Designing an antibody against a HicB-like antitoxin

The target is a HicB-like antitoxin domain from a toxin-antitoxin system of Bacillota bacteria.

Target sequence: MKTLSDYMKMNYRMEIVEDAEEGGFVVSFPELSGCLTCGDTKEKAIVNAIDAKRAWFEAALEAGMEINIPGAPSKDI

The site spans a helical stretch from Glu43 to Ala59, strands carrying Val17, Asp19, Val26, Leu36 and Cys38, and loops carrying Glu22 and Asp40. The binder is an antibody Fv with a heavy and a light chain, each numbered sequentially.

Starting design: VH: QVQLVQSGAEVKKPGASVKVSCKASGYSSTSYFISWVRQAPGQGLEWMGWIRFDYDDISYNQKLQGRVTMTTDTSTSTAYMELRSLRSDDTAVYYCARHDYLLPYVLLYWGQGTLVTVSS VL: DIVMTQSPDSLAVSLGERATINCKSSQSLYHSLMGIIRLTWYQQKPGQPPKLLIYWASTRFSGVPDRFSGSGSGTDFTLTISSLQAEDVAVYYCQSQRLRGYTFGQGTKLEIK

Folding the sequences together gives this model.
Amino acid sequence: MKTLSDYMKMNYRMEIVEDAEEGGFVVSFPELSGCLTCGDTKEKAIVNAIDAKRAWFEAALEAGMEINIPGAPSKDI
Amino acid sequence: QVQLVQSGAEVKKPGASVKVSCKASGYSSTSYFISWVRQAPGQGLEWMGWIRFDYDDISYNQKLQGRVTMTTDTSTSTAYMELRSLRSDDTAVYYCARHDYLLPYVLLYWGQGTLVTVSS
Amino acid sequence: DIVMTQSPDSLAVSLGERATINCKSSQSLYHSLMGIIRLTWYQQKPGQPPKLLIYWASTRFSGVPDRFSGSGSGTDFTLTISSLQAEDVAVYYCQSQRLRGYTFGQGTKLEIK
């Protein structure tokens, strides 16, 4: 059985896209449906994304949801 | 269970400052935002700003013209909102509310409110 | 800055009847990269803090009765109470979310006719 700590160690892809319309950056984890956040700088967006991922797992574990295992290692640095 | 408990009511004179506290409990993480929202008697809600615990990420409603300062004390899980140069139209109930980093950024948990009265 | 305008400012509706509250934003609240509509509805009863009703324009928060529904896209949004109950007497606020903050509508007071 996997814990929050186990999932937080796994290599889920993170995608960062500059928001030309509003400014700032949108961050998502495509393998985790609905796990999104944003920030007005890349640094803030990444900090927010790590915490958003933790919150997503906490909610998923509490609800007894099936959580995807990453399909492939992330190639991003 | 997450709870937000605010400091008690205050009576101030014009030109003074007020500092309202908001203590969070029932949550193991300090990685969240606290928003401050005020409501004048018989009026609507006005968002004042937010502050992130454990990171320098603060946003202020620019309509308050730099009179507001928000700070946190992570060791006590307490957020503070200070409003300076008080005017009579700053009389309001001041709420703290919490949202997570995960969308939809809803203000789910609200404090009980702190009445601040500004009168001569 | 986004301006949020609600209409009407107040309305009175008979018990069991349909109540409709409108909210308009000065800019689109749809965010194409996130795939969401950044519009939230809150209910506030006298002497209480606001309570979350609906987020993403149309998603009911857990525990919110089925009689509450939200709809709309872009700049025009509607909160509907399909069969008004006595406990639904409150002020209702729409709220937009942007990168650096929130903006509330002015509120709509709902009363029993």
């Amino acid at each position: 059985m996997k814990t929050l700590s186990d999932y937080m160690k796994m290599n889920y892809r993170m995608e960062i896209v500059e928001d030309a319309e509003e400014g700032g950056f949108v961050v998502s984890f495509p393998e985790l449906s609905g796990c999104l956040t944003c920030g007005d700088t890349k640094e803030k967006a990444i900090v927010n994304a790590i915490d958003a991922k933790r919150a997503w797992f906490e909610a998923a574990l509490e609800a007894g949801m099936e959580i995807n295992i990453p399909g492939a290692p992330s190639k991003d640095i | 269970q997450v709870q937000l408990v605010q400091s008690g009511a205050e009576v101030k004179k014009p030109g003074a400052s007020v500092k309202v506290s908001c203590k969070a409990s029932g949550y193991s993480s300090t990685s969240y935002f606290i928003s401050w929202v005020r409501q004048a008697p018989g009026q609507g809600l006005e968002w004042m700003g937010w502050i992130r615990f454990d990171y320098d990420d603060i946003s202020y409603n620019q309509k308050l013209q730099g009179r507001v300062t928000m700070t946190t004390d992570t060791s006590t899980s307490t957020a503070y909102m200070e409003l300076r140069s008080l005017r009579s139209d700053d009389t309001a109930v001041y709420y703290c509310a919490r949202h997570d980093y995960l969308l939809p950024y809803v203000l789910l948990y609200w404090g009980q409110g702190t009445l601040v009265t500004v009168s001569s | 800055d986004i301006v949020m305008t609600q209409s009407p400012d107040s309305l009175a509706v008979s018990l069991g009847e349909r109540a409709t509250i409108n909210c308009k934003s000065s800019q689109s609240l749809y965010h194409s990269l996130m795939g969401i509509i950044r519009l939230t509805w809150y209910q506030q009863k006298p002497g209480q803090p606001p309570k979350l009703l609906i987020y993403w324009a149309s998603t009911r928060f857990s525990g919110v009765p089925d009689r509450f529904s939200g709809s709309g896209s872009g700049t025009d949004f509607t909160l509907t109470i399909s069969s008004l109950q006595a406990e639904d007497v409150a002020v209702y606020y729409c709220q937009s979310q942007r990168l650096r903050g929130y903006t509330f509508g002015q509120g709509t007071k709902l009363e029993i006719k």

Every structure and outcome here is computed rather than measured, so each verdict on binding is a prediction. Each design is built from and compared with the incumbent, the best design so far.

1. Is heavy Y55R predicted to be a favourable change for binding? No, unfavourable. Tyr55 in CDR-H2 lies against target Lys44 and Val47. Arginine keeps Val47 and forms a salt bridge with target Asp51 but leaves Lys44, while light Met34 loses target Val26. The new charge pair apparently cannot repay the lost packing.

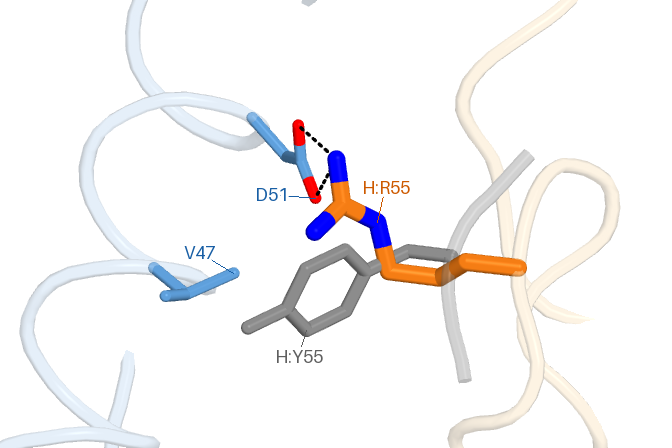
Heavy Y55R near target Val47 and Asp51, with the old binder laid onto the new pose; in close-ups the old side chain is gray, the new one orange and the target's residues blue. Each close-up shows one of several predicted models, with close polar atoms joined by dashes; the description keeps to bonds found in a majority of the models.

2. Does heavy Y105F with light L99F leave predicted binding unchanged? Yes, about unchanged, so the incumbent stays. In CDR-H3, Phe105 rests on target Cys38 as tyrosine does, suggesting that the hydroxyl matters little here. In CDR-L3, Phe99 keeps leucine's backbone hydrogen bond and packing with target Glu22 but gives up Cys38, Gly39 and Asp40.

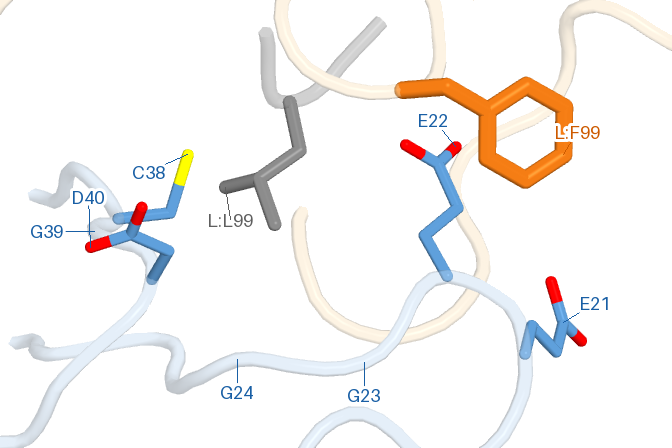
Light L99F near target Glu22, Cys38, Gly39 and Asp40.

3. Suppose heavy D54G and light R38Q are present. Is the antibody expected to become a poorer binder? Yes, a poorer one, and its position on the target becomes uncertain. Heavy Asp54 has no lasting target contact, whereas light Arg38 in CDR-L1 forms a salt bridge with target Glu22. Losing that charge is the likelier cause, although glycine could also loosen CDR-H2.

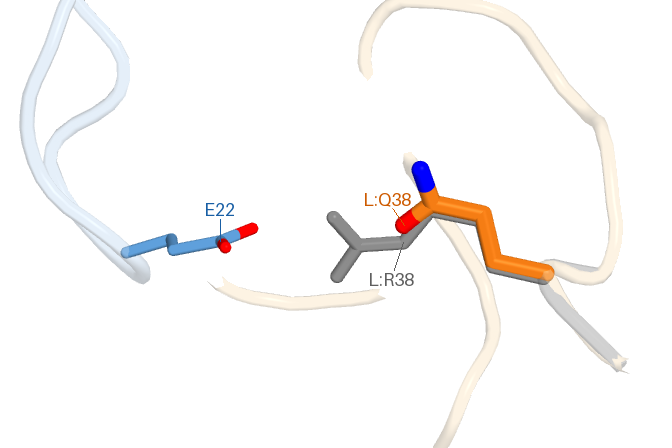
Light R38Q near target Glu22, with the variant laid onto the earlier design's pose.

4. How does light L33F with light R38Y look for predicted binding? Very poor: it deteriorates sharply, and no reliable complex emerges. Leu33 in CDR-L1 sits against target Val17, Asp19 and Val26, where a rigid ring may be too bulky. Tyrosine at 38 also lacks the charge that pairs with target Glu22. Either mutation could be responsible.

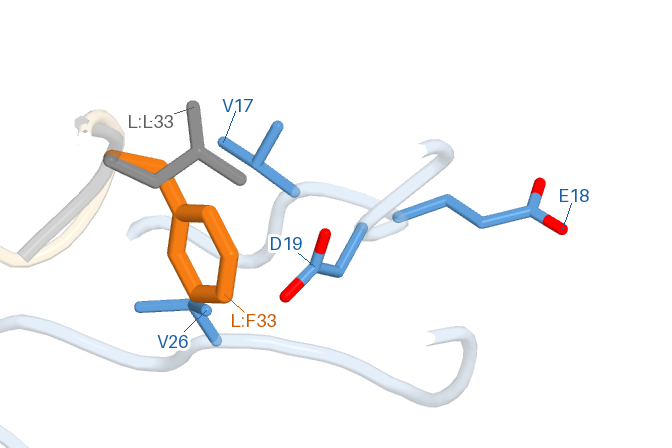
Light L33F near target Val17, Asp19 and Val26, with the variant laid onto the earlier design's pose.

5. Is the modelled effect of heavy D57E with heavy Y105M on affinity positive, negative or null? Negative, with no trustworthy pose to inspect. Asp57 in CDR-H2 both touches target Lys44 and forms a salt bridge with it. Glutamate keeps the charge but carries it farther out, while methionine replaces the ring on target Cys38 with a flexible chain. Their effects cannot be separated.

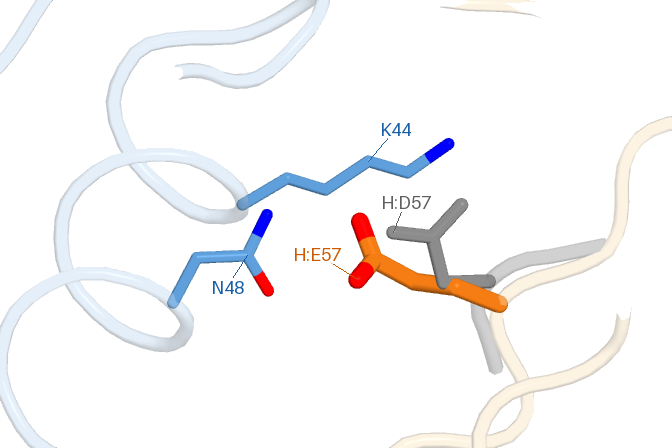
Heavy D57E near target Lys44 and Asn48, with the variant laid onto the earlier design's pose.

6. Would heavy R52F make the binder better? Probably not; the prediction is far worse, and the binding mode is unresolved. Arg52 in CDR-H2 hydrogen-bonds to target Asn48 and forms a salt bridge with Asp51. Phenylalanine can do neither, and since it is the only mutation, this polar patch of helix appears to need a polar partner.

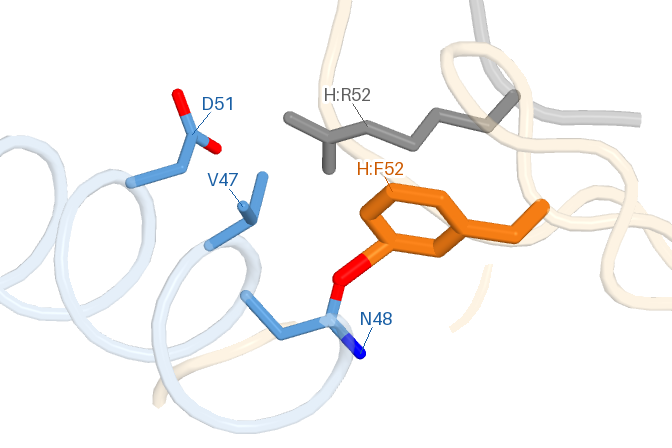
Heavy R52F near target Val47, Asn48 and Asp51.

7. Is light H31R with light R98Y a favourable change for predicted binding? It is neutral, and the incumbent stays. In CDR-L1, Arg31 turns histidine's hydrogen bond with target Asp19 into a salt bridge, hydrogen-bonds to the Gly23 backbone and touches Cys38. In CDR-L3, Tyr98 gives up arginine's packing and salt bridge with target Glu22, and light Leu99 loses Glu22 too. Gains and losses may cancel, or neither may matter much.

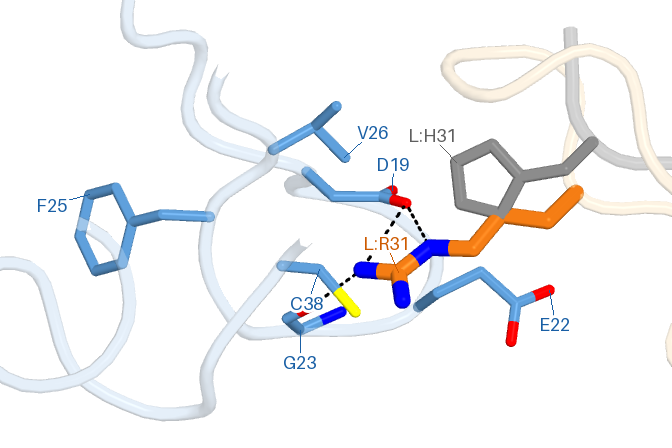
Light H31R near target Asp19, Gly23 and Cys38.

8. Does heavy R52Q with light S32M leave expected binding unchanged? No, it goes down, and the antibody cannot be placed with confidence. Light Ser32 only grazes target Glu21, so suspicion falls on heavy Gln52, which could hydrogen-bond to target Asn48 but has no charge for Asp51. Together with R52F, this suggests that the positive charge matters, though the methionine may contribute.

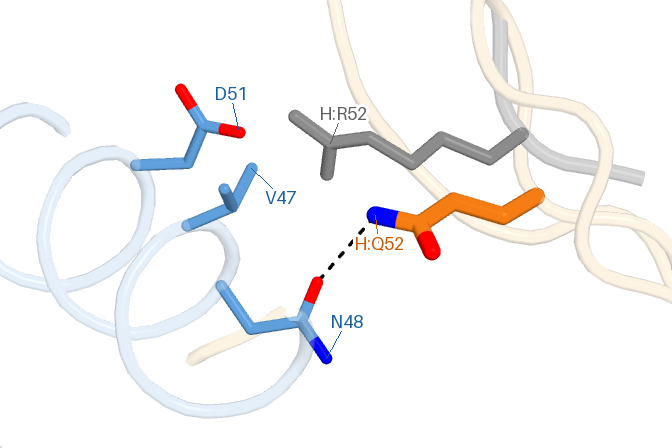
Heavy R52Q near target Val47, Asn48 and Asp51.

9. Suppose heavy Y27D and heavy Y55H are present. Does predicted binding become poorer? Yes, poorer. Position 27 in CDR-H1 has no stable target contact before or after. His55 only brushes target Val47 and leaves Lys44, and heavy Asp57 now lies near the like charge of target Asp40. As with Y55R, the broad tyrosine ring seems hard to replace.

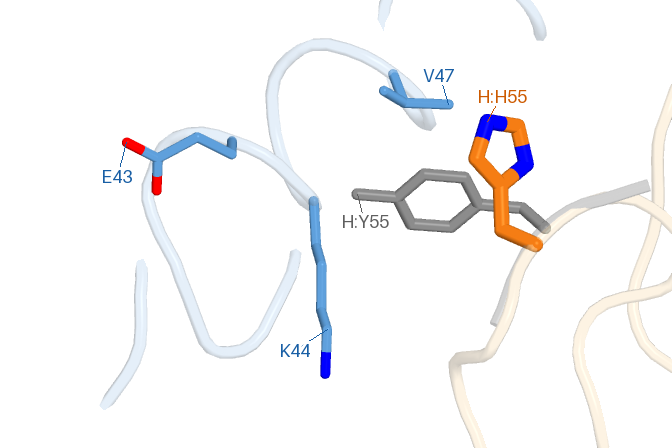
Heavy Y55H near target Glu43, Lys44 and Val47.

10. How does heavy L102Y with light S32N look for modelled binding? Poor; it deteriorates. Leu102 in CDR-H3 nestles against target Ala52, Ala55 and Trp56. Tyrosine keeps the alanines but trades Trp56 for Asp51, and light Asn32 loses serine's faint touch on target Glu21. Losing the hydrophobic contact with tryptophan is the more plausible cost.

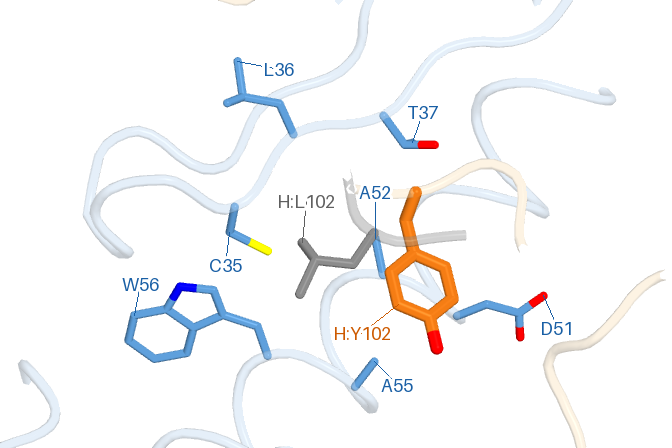
Heavy L102Y near target Asp51, Ala52, Ala55 and Trp56.

11. Is the predicted effect of light Y30R with light R38Y on affinity positive, negative or null? Strongly negative, with no dependable pose. Tyr30 in CDR-L1 makes no persistent target contact, while Arg38 pairs with target Glu22. Every design lacking Arg38 has fared worse, which implicates that salt bridge, although each also carries another mutation.

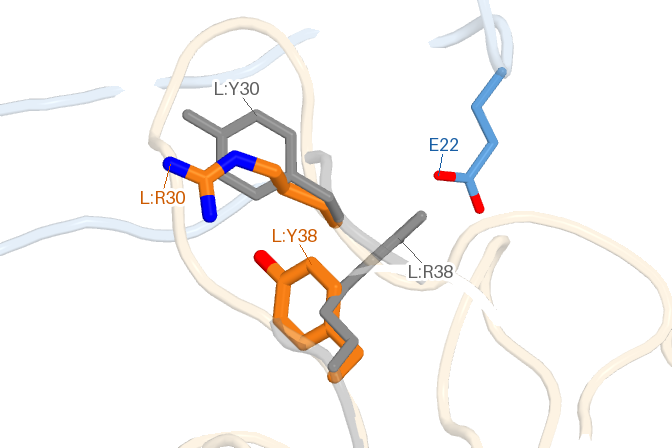
Light R38Y and Y30R with target Glu22, the variant laid onto the earlier design's pose.

12. Would heavy R52K with light L33I make the binder better? Probably, yes: predicted binding improves, and this design becomes the incumbent. Lys52 preserves the hydrogen bond to target Asn48 and the salt bridge with Asp51, and Ile33 still covers target Val17, Asp19 and Val26. Heavy Ser29 gains a hydrogen bond to target Glu58, and light Arg100 no longer sits near the like charge of target Lys44. These conservative swaps may refine the fit, but neither can be credited alone.

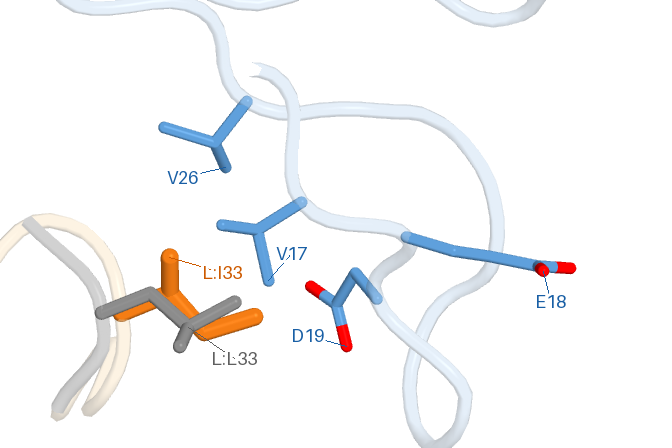
Light L33I near target Val17, Asp19 and Val26.

13. Is heavy K52R with heavy L102S predicted to be a favourable change? No, unfavourable. The restored arginine keeps target Asn48 and Asp51 and adds packing on Val47. Small, polar Ser102 touches target Ala55 in place of Trp56, and heavy Ser29 loses target Glu58. As with L102Y, leaving Trp56 accompanies a decline, though undoing R52K may share the blame.

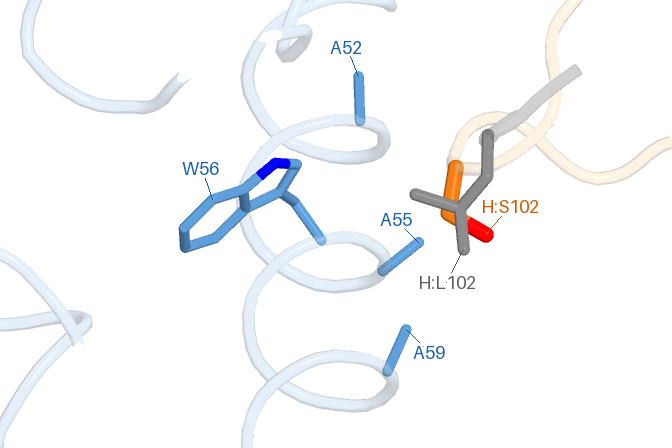
Heavy L102S near target Ala55 and Trp56.

14. Does light M34F with light L99F leave computed binding unchanged? No, it goes down steeply. In CDR-L1, Phe34 keeps methionine's contacts with target Val26 and Leu36 and adds Thr37, while Phe99 loses target Asp40. Heavy Ser31 gains a hydrogen bond to target Asp51 as heavy Ser29 loses Glu58. These shifts hardly explain so large a drop. L99F was tolerated in design 2, so Phe34, or the two rings together, may be at fault.

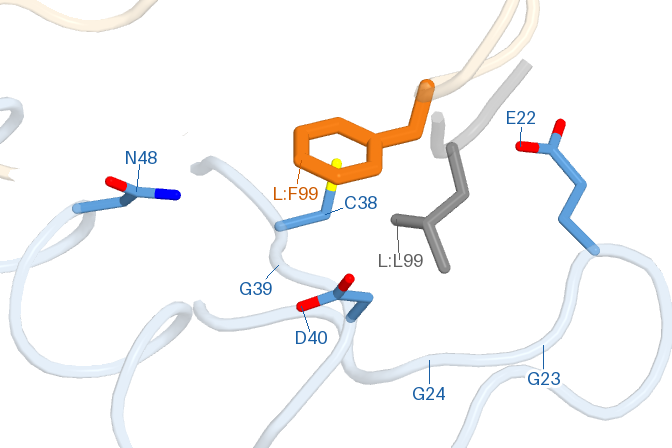
Light L99F near target Glu22, Cys38, Gly39 and Asp40.

15. Suppose light R98N is present. Is the antibody expected to become a poorer binder? No, a better one, and it becomes the incumbent. Asn98 abandons arginine's packing and salt bridge with target Glu22. Light Met34 gains target Cys38 as heavy Tyr105 loses it, light Leu99 loses its backbone bond to Glu22, and light Arg100 stops packing on target Asp40. The contacts do not explain the gain, but Arg98 appears dispensable, as design 7 also suggests.

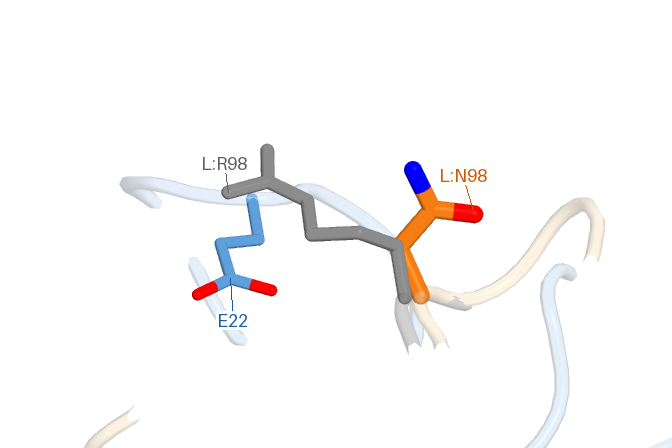
Light R98N near target Glu22.

16. How does heavy F33Y with heavy P104L look for predicted binding? Promising: it improves, and both mutations are kept. In CDR-H1, Tyr33 retains phenylalanine's packing on target Asn48 and adds a hydrogen bond to it. In CDR-H3, Leu104 reaches target Leu36, where proline had no lasting contact. The heavy Ser31 backbone bonds to target Asp51, heavy Asp57 pairs with target Lys44, and heavy Tyr101 takes over target Ala55 from heavy Leu102, while light Met34 leaves target Thr37. Both new side chains suit their partners, so either could drive the gain.

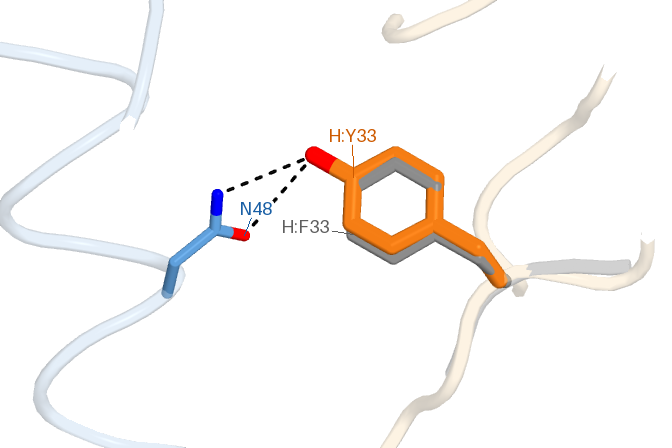
Heavy F33Y near target Asn48.

Design 16 is the best overall, carrying heavy F33Y, R52K and P104L with light L33I and R98N. It is predicted to bind far better than the starting design, with a confidently modelled interface.

Final design: VH: QVQLVQSGAEVKKPGASVKVSCKASGYSSTSYYISWVRQAPGQGLEWMGWIKFDYDDISYNQKLQGRVTMTTDTSTSTAYMELRSLRSDDTAVYYCARHDYLLLYVLLYWGQGTLVTVSS VL: DIVMTQSPDSLAVSLGERATINCKSSQSLYHSIMGIIRLTWYQQKPGQPPKLLIYWASTRFSGVPDRFSGSGSGTDFTLTISSLQAEDVAVYYCQSQNLRGYTFGQGTKLEIK

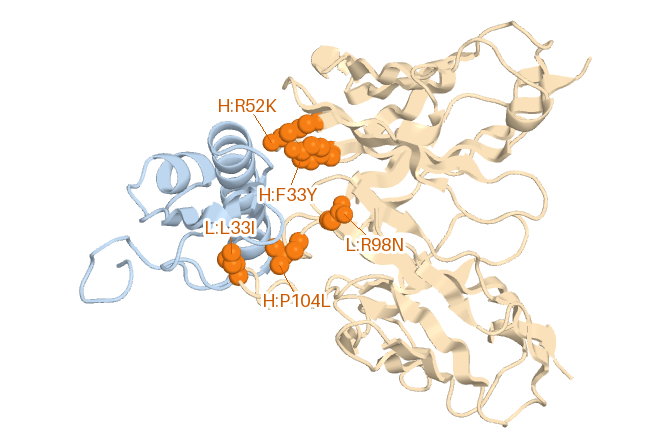
The final complex, with the target pale blue, the binder pale orange and side chains that differ from the start as orange spheres.

Along the target's helix, the predictions favour a positive side chain at heavy 52 for Asn48 and Asp51, tyrosine at heavy 55 over Lys44 and Val47, and leucine at heavy 102 against Trp56. The best design also offers heavy Asp57 to Lys44, heavy Tyr101 to Asp51, Ala52 and Ala55, and hydrogen-bonding tyrosines at heavy 33 and 105 to Asn48. On the target's strands, they favour aliphatic side chains: light Ile33 and Met34 and heavy Leu104, spread over Val17, Val26, Leu36 and Cys38. Target Asp19 takes a hydrogen-bond donor at light 31, and target Glu22 appears to want arginine at light 38, supported by light Leu99.

The predictions argue against removing the charge at heavy 52 or light 38, replacing heavy Tyr55 or Leu102, and, less certainly, putting aromatic rings at light 33 or 34. Nor do they reward every salt bridge: the design that adds one at heavy 55 is predicted to bind worse, and the one that trades light Arg98 for asparagine is predicted to bind better.